Researcher: The target is a NifU family protein from Spirochaetales, possibly just one domain of it.

Its sequence is MADNIEKSVIDAINAIRPALQNDGGDIEFINYDAESKNAHVKLVGACAGCPMSQLTLTNGVQRYIRETVDPEITVINDNQI

The starting minibinder, 67 residues long, is SNSEDFFIMVFLEIIEEHIEKMDAKDLEHEIRMLRRILKRGKLSPSVREMIEKLLPKLERRLEELQN

Computed backbone of the complex, before any changes:
């Protein structure tokens, strides 16, 4: 059951990678924690120096995953580490 | 692709919802990005129309911040 959600999150992230890559960015799946429903990602590339763009992209990825996989999933941007 | 178009549409909605919270630097960045997306040859008519409607809003907001 948890494996199906994780696979769906990975598939959703892979589906949006071309849109990010066209703008010089990318996204990396790190981990999905089924207990917290937190999906950890790392946004990479051109947006590193633009905090609002990082926030806007993180919110966009979260809404996309909530609409295509599970409305309770939260996306965490691990770039802070 | 349909998934790429769907994500771009979600992303555009997020930009529009946050337009009043963006400073001038953020607005300039988003305007530049949207203009780059418009120059691409593989944009669906629906996504193109959304960007063309959103760009003037961003440009107007930027002008308000710079007056």
């Amino acid at each position: 059951m948890a494996d199906n959600i994780e696979k769906s999150v990975i598939d959703a992230i892979n589906a949006i990678r071309p849109a990010l890559q066209n703008d010089g960015g990318d996204i990396e799946f790190i981990n999905y924690d089924a207990e917290s429903k937190n999906a950890h990602v790392k946004l990479v590339g051109a947006c590193a120096g633009c905090p609002m763009s990082q926030l806007t992209l993180t919110n966009g990825v979260q809404r996309y995953i909530r609409e295509t996989v599970d409305p309770e999933i939260t996306v965490i941007n691990d770039n802070q580490i | 692709s349909n998934s790429e178009d769907f994500f771009i549409m979600v992303f555009l909605e997020i930009i529009e919802e946050h337009i009043e919270k963006m400073d001038a630097k953020d607005l300039e960045h988003e305007i530049r990005m949207l203009r780059r997306i418009l120059k691409r040859g593989k944009l669906s008519p629906s996504v193109r129309e959304m960007i063309e409607k959103l760009l003037p809003k961003l440009e107007r907001r930027l002008e308000e911040l710079q007056n």

Where does it sit on the target?

Modeller: On a mostly helical surface. The binder's first helix lies against target Ile16, Ala19, Leu20 and the stretch from Thr56 to Thr68. Its second helix meets target Asn22, Asp23 and the region around Met52. All structures and outcomes here come from computation, with nothing measured in a laboratory.

Researcher: Is the p.Ile37Phe variant predicted to bind the target worse?

Modeller: No, better. In the binder's second helix, Ile37 only grazes target Asp23, whereas the larger phenylalanine rests against target Ala19 and Asn22, probably covering that surface more fully. Binder His18, Lys21 and Met22 also gain contact with target Met52, though binder His29 loses its hydrogen bond to target Ser53. This becomes the working design, the reference for what follows.

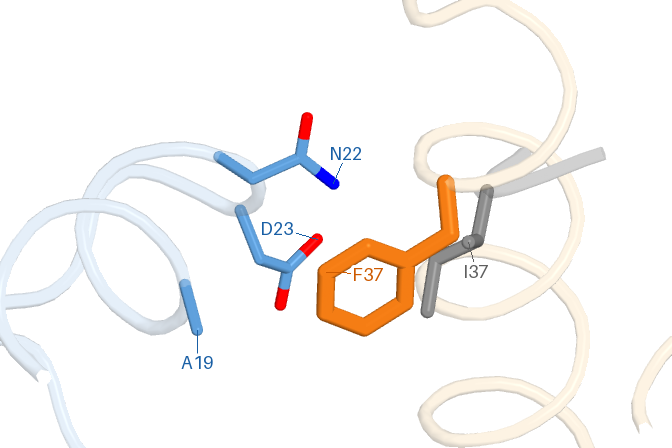
Binder p.Ile37Phe beside target Ala19, Asn22 and Asp23, with the old side chain gray, the new one orange and target residues blue. Only one of the repeated predictions is pictured each time, with dashes for its possible hydrogen bonds; the text goes by what most predictions agree on, which may be fewer bonds.

Researcher: Weaker or stronger in the predictions: the binder with p.Asp26Asn and p.Arg32Lys?

Modeller: Weaker. Binder Asp26, in the second helix, hydrogen-bonds to target Ser53 and the backbone of Met52 and Ser53. Neutral asparagine loses those bonds. Position 32 has no lasting contact either way, so Asp26 is the likelier cause, though the mutations aren't separated.

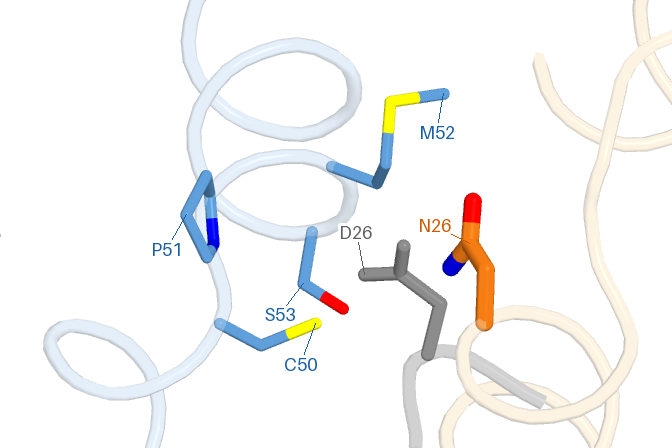
Binder p.Asp26Asn beside target Cys50, Met52 and Ser53.

Researcher: Do p.Lys25Arg and p.Arg36Ile sacrifice predicted binding strength?

Modeller: Yes, a great deal. In the working design's second helix, Lys25 touches target Gly49 and Cys50, and Arg36 forms a salt bridge with target Asp23. The variant can't be placed reliably. Isoleucine cannot make that bridge, but either mutation could contribute.

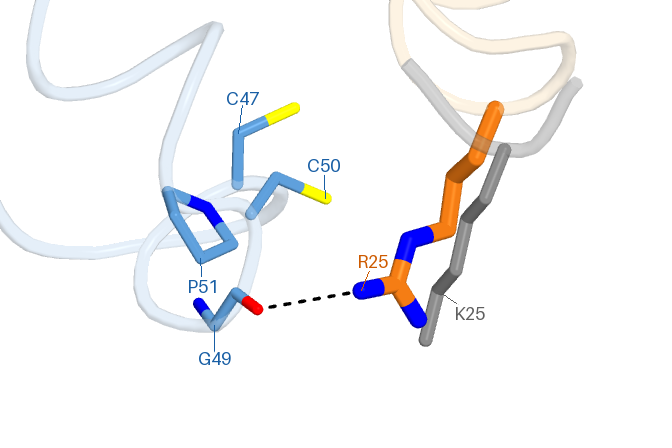
Binder p.Lys25Arg near target Cys47, Gly49 and Cys50.

Researcher: Is the p.Arg36His design expected to bind worse?

Modeller: Yes, worse. Histidine still touches target Asp23, but the salt bridge is gone. Being shorter and mostly neutral, it is probably a poorer partner for the carboxylate.

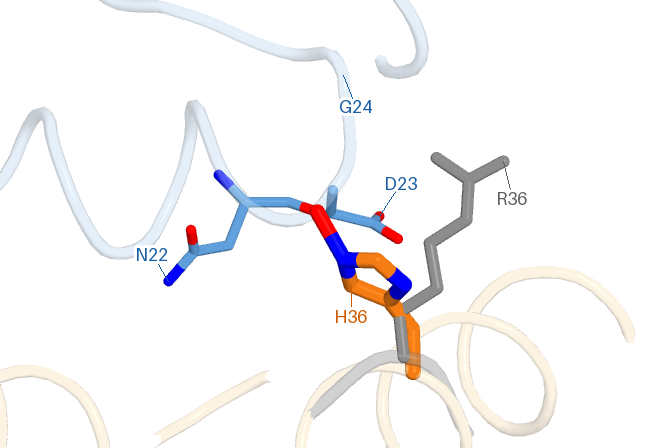
Binder p.Arg36His beside target Asn22, Asp23 and Gly24.

Researcher: Weaker or stronger, as modelled: the binder with p.Glu4Tyr?

Modeller: Much weaker. Binder Glu4, early in the first helix, sits against target Pro18 and Ala19 and hydrogen-bonds to the latter's backbone. A bulky ring may not fit there, but the variant has no dependable placement to confirm that.

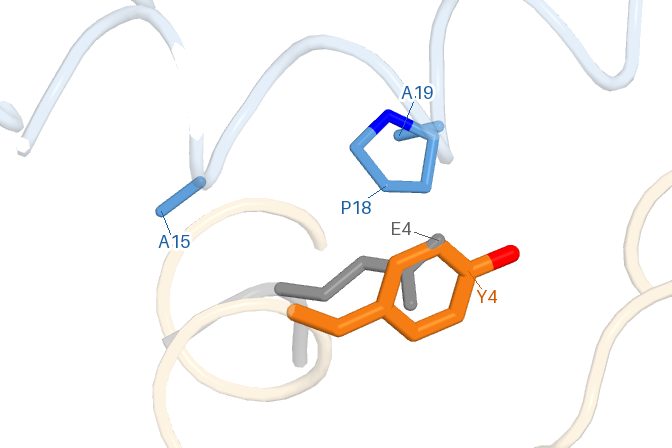
Binder p.Glu4Tyr near target Ala15, Pro18 and Ala19.

Researcher: Do p.Phe6Tyr and p.Met33Leu cost computed binding strength?

Modeller: Yes, they do. In the first helix, binder Tyr6 keeps contact with target Tyr64 and adds a hydrogen bond to Glu67. In the second, binder Leu33 touches target Asp23 as methionine does. However, binder His18 and Lys21 lose target Met52, which may outweigh the gains. Neither mutation can be blamed alone.

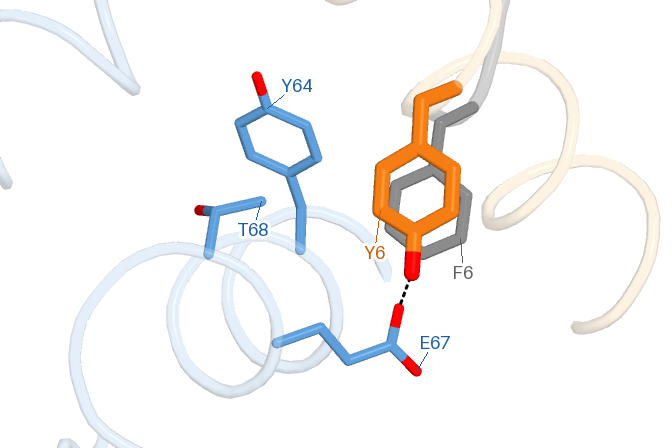
Binder p.Phe6Tyr beside target Tyr64, Glu67 and Thr68.

Researcher: Is the p.Met22Phe variant predicted to bind worse?

Modeller: No, far better, and it becomes the working design. Binder residue 22, in the loop between the first two helices, lies against target Met52 before and after. A rigid aromatic ring may cover that methionine more snugly, although the unchanged contacts don't explain so large a gain.

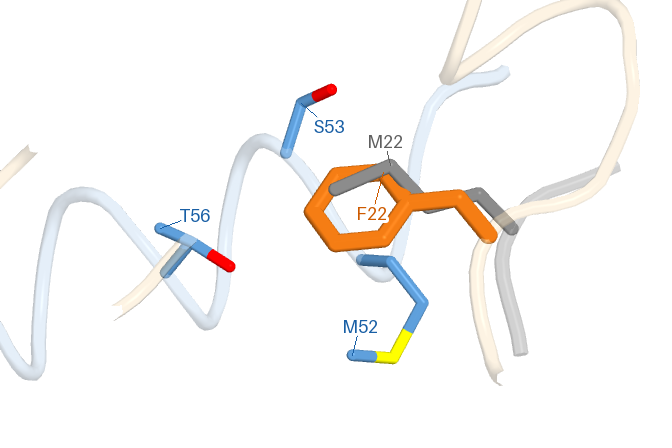
Binder p.Met22Phe near target Met52, Ser53 and Thr56.

Researcher: Is predicted binding weaker or stronger with p.Phe7Tyr?

Modeller: Much weaker. Binder Phe7, in the first helix, nestles among target Ile16, Ala19, Leu20, Gly60, Val61 and Tyr64. Tyrosine keeps the same neighbours, so the likely cost is burying a polar hydroxyl in a hydrophobic pocket.

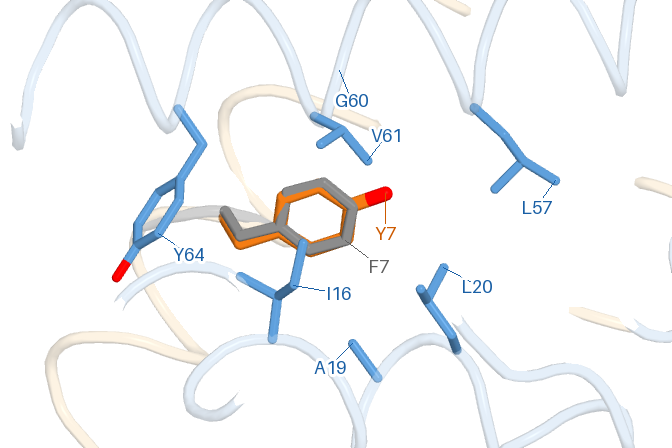
Binder p.Phe7Tyr among target Ile16, Leu20, Val61 and Tyr64.

Researcher: Does p.Gly41Met sacrifice modelled binding strength?

Modeller: Yes, strength drops. Binder Gly41 sits in a loop with no consistent target contact. Methionine reaches target Ala19 and Asn22, but binder Glu4 loses both its packing and its hydrogen bond with Ala19. The new contact may displace a more useful one.

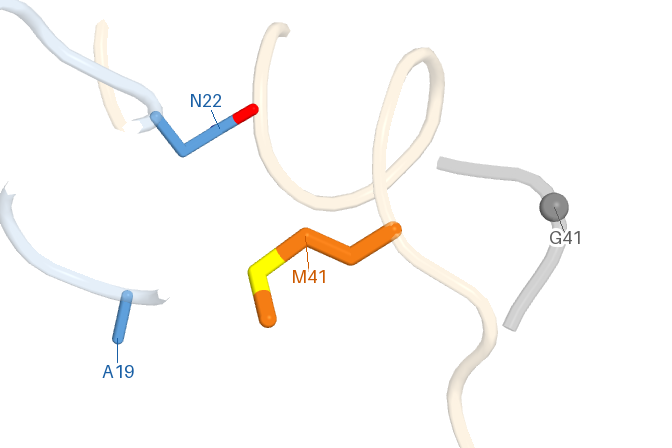
Binder p.Gly41Met near target Ala19 and Asn22, with the old binder overlaid on the new pose.

Researcher: Is the p.Arg36Met design expected to bind worse?

Modeller: Yes, far worse. The salt bridge to target Asp23 gives way to a backbone hydrogen bond with target Asn22. Methionine is long but uncharged, which suggests that reach alone isn't enough here.

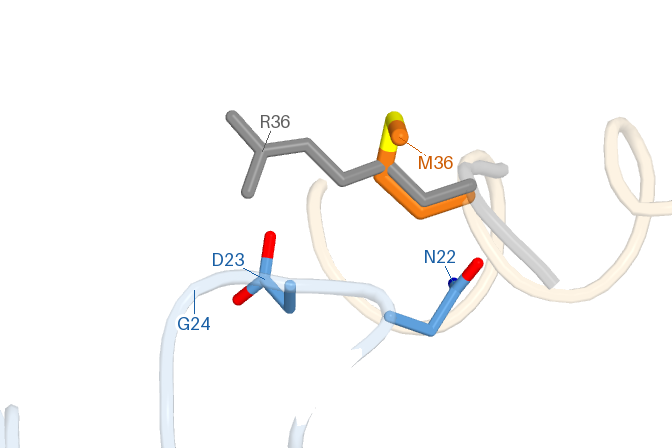
Binder p.Arg36Met beside target Asn22, Asp23 and Gly24.

Researcher: Weaker or stronger, by prediction: the binder with p.Asp26Phe?

Modeller: Much weaker. The ring touches target Met52, Ser53 and Thr56 but makes none of aspartate's hydrogen bonds. As with asparagine, the loss suggests that this spot suits a small carboxylate that can accept bonds from the target's backbone and serine hydroxyl.

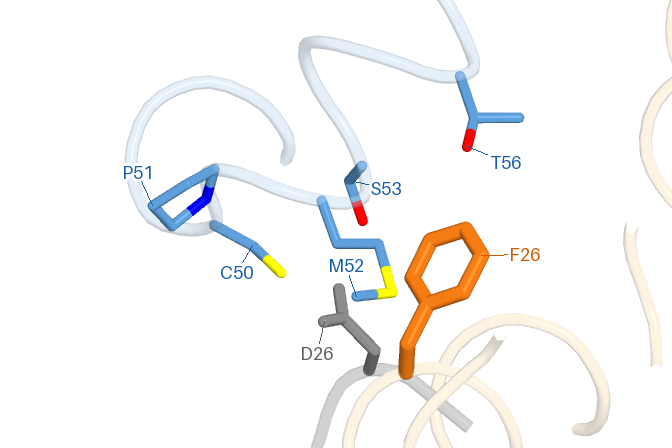
Binder p.Asp26Phe beside target Met52, Ser53 and Thr56.

Researcher: Do p.Phe7Asp and p.Ile8Phe sacrifice predicted affinity?

Modeller: Yes, heavily, and no trustworthy arrangement emerges. Aspartate would put a charge in the hydrophobic pocket that binder Phe7 fills, while enlarging binder Ile8 might crowd its partner, target Ala19. Their effects can't be told apart.

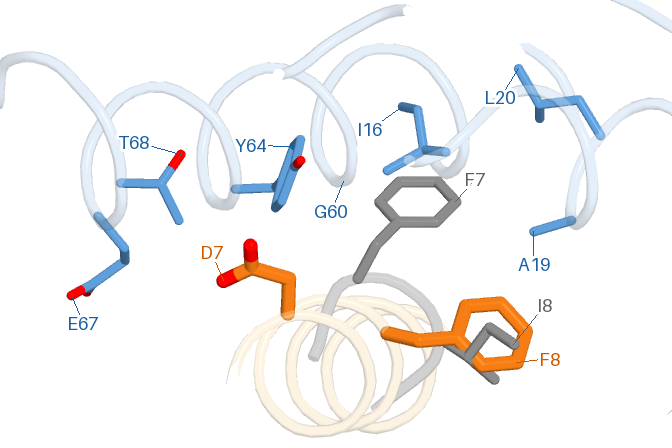
Binder p.Phe7Asp and p.Ile8Phe, overlaid on the earlier design's pose, near target Ile16, Ala19, Leu20 and Tyr64.

Researcher: Is the design with p.Phe7Leu and p.Phe37Ile predicted to bind worse?

Modeller: Yes, far worse, and its position on the target is uncertain. It removes both the ring in the pocket and the ring against target Ala19 and Asn22. Isoleucine is already the poorer choice at binder position 37, so leucine's share is unknown.

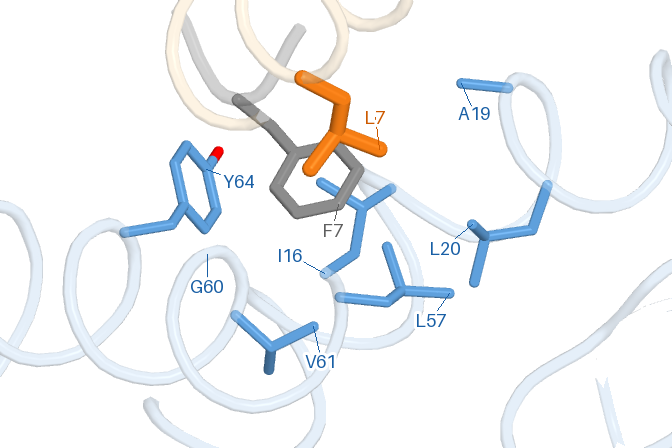
Binder p.Phe7Leu among target Ile16, Leu20, Val61 and Tyr64.

Researcher: Is computed binding weaker or stronger with p.Glu30Ser?

Modeller: Weaker. Binder Glu30, in the second helix, hydrogen-bonds to target Ser53. Serine only brushes that residue, presumably because it is too short to span the gap.

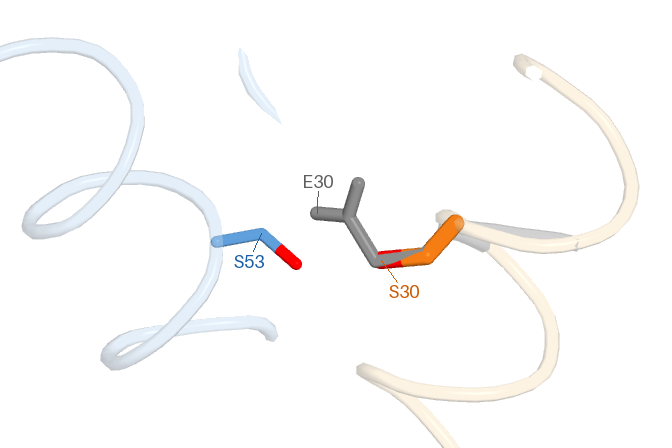
Binder p.Glu30Ser beside target Ser53.

Researcher: Do p.Phe7Tyr and p.Ile14Val give up modelled binding strength?

Modeller: Yes, it falls. Binder Tyr7 stays in the pocket but loses target Gly60. Binder Val14, further along the first helix, keeps isoleucine's contacts with target Thr56, Asn59 and Arg63. Tyrosine is the likely liability, since alone it does even more harm.

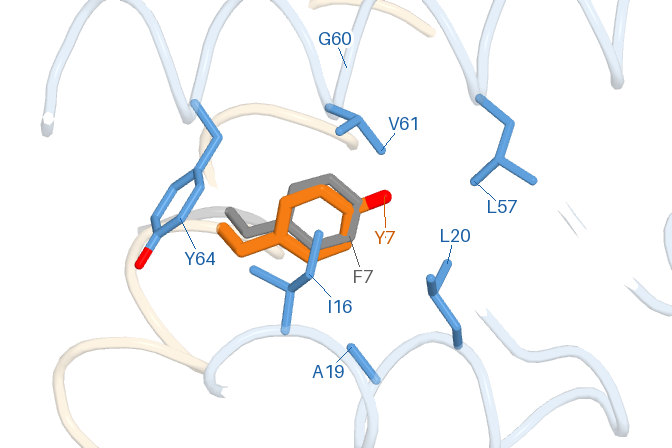
Binder p.Phe7Tyr among target Ile16, Leu20, Gly60 and Tyr64.

Researcher: Is the p.Arg36Thr variant expected to bind worse?

Modeller: Yes, far worse. Threonine touches target Asn22 but offers no charge to Asp23. With histidine and methionine also faring poorly, the salt bridge looks like arginine's main contribution.

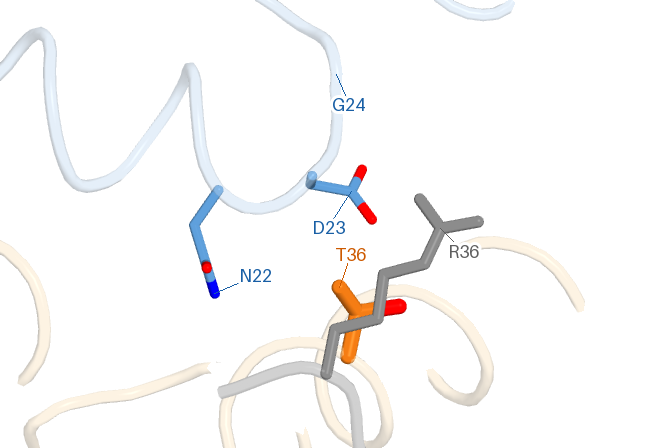
Binder p.Arg36Thr beside target Asn22, Asp23 and Gly24.

Researcher: Weaker or stronger in the predictions: the binder with p.Phe37Tyr?

Modeller: Weaker. Tyrosine keeps the contacts with target Ala19 and Asn22 and adds a hydrogen bond to the Ala19 backbone, so the contacts don't explain the decline. Perhaps that bond doesn't repay the cost of stripping water from the hydroxyl.

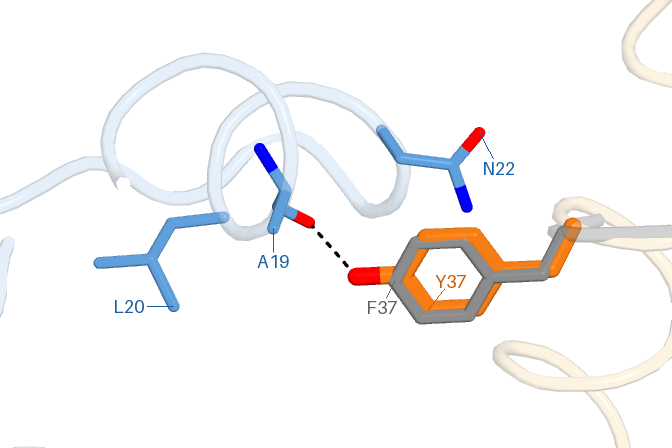
Binder p.Phe37Tyr near target Ala19, Leu20 and Asn22.

Researcher: Does p.Phe11Leu sacrifice predicted binding strength?

Modeller: No, strength improves, and the mutation joins the working design. In the first helix, leucine meets target Thr56 and Leu57 just as phenylalanine does. Binder Val10 gains target Gly60, while binder Glu4 and Phe37 lose some packing. The smaller hydrophobic side chain may let the helix settle more comfortably.

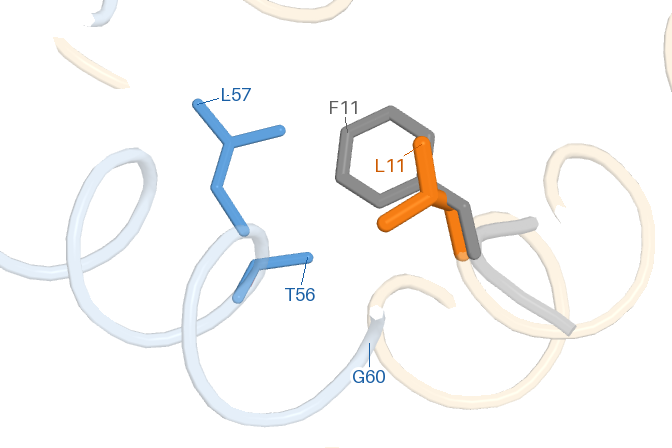
Binder p.Phe11Leu beside target Thr56, Leu57 and Gly60.

Researcher: Is the design with p.Ile14Val and p.His18Asp expected to bind worse?

Modeller: No, better, and both are kept. Binder His18, in the first helix, hardly reaches target Met52, whereas aspartate rests against it and hydrogen-bonds to target Thr56. Binder Val14 keeps target Thr56 and Arg63 but loses Asn59. Target Thr56 also trades binder Leu11 for Phe22, and target Gly60 loses binder Phe7 and Val10. The new hydrogen bond may help, but neither mutation is isolated here.

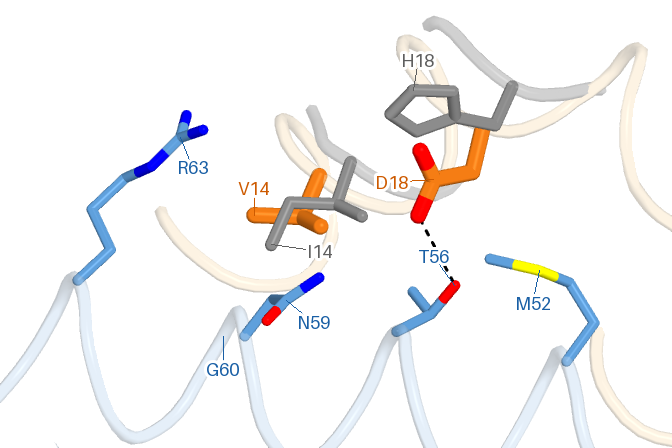
Binder p.Ile14Val and p.His18Asp near target Met52, Thr56, Asn59 and Arg63.

Researcher: Which design is best overall?

Modeller: That one, carrying p.Phe11Leu, p.Ile14Val, p.His18Asp, p.Met22Phe and p.Ile37Phe. It is predicted to bind far better than the start, with a confidently modelled interface.

Its sequence is SNSEDFFIMVLLEVIEEDIEKFDAKDLEHEIRMLRRFLKRGKLSPSVREMIEKLLPKLERRLEELQN

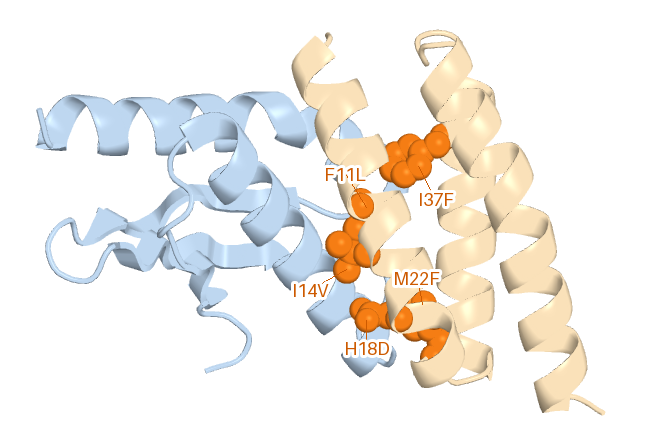
The final complex, with the target pale blue, the binder pale orange and side chains that differ from the start as orange spheres.

Researcher: What does this target want from a binder?

Modeller: The predictions favor phenylalanine at three binder positions: 7, in the pocket around target Ile16, Leu20, Val61 and Tyr64; 22, against target Met52; and 37, against target Ala19. At binder position 11 they prefer the smaller leucine, and they favor Val14 and Asp18 as a pair near target Thr56.

They also favor specific polar partners: binder Arg36 for the charge of target Asp23, binder Asp26 and Glu30 for hydrogen bonds around target Ser53, and binder Glu4 beside target Pro18 and Ala19.

They argue against adding a hydroxyl at binder position 7 or 37, removing the charge at 26 or 36, shortening Glu30 to serine, or placing tyrosine at 4 or methionine at 41. An extra contact or hydrogen bond doesn't by itself mean stronger predicted binding.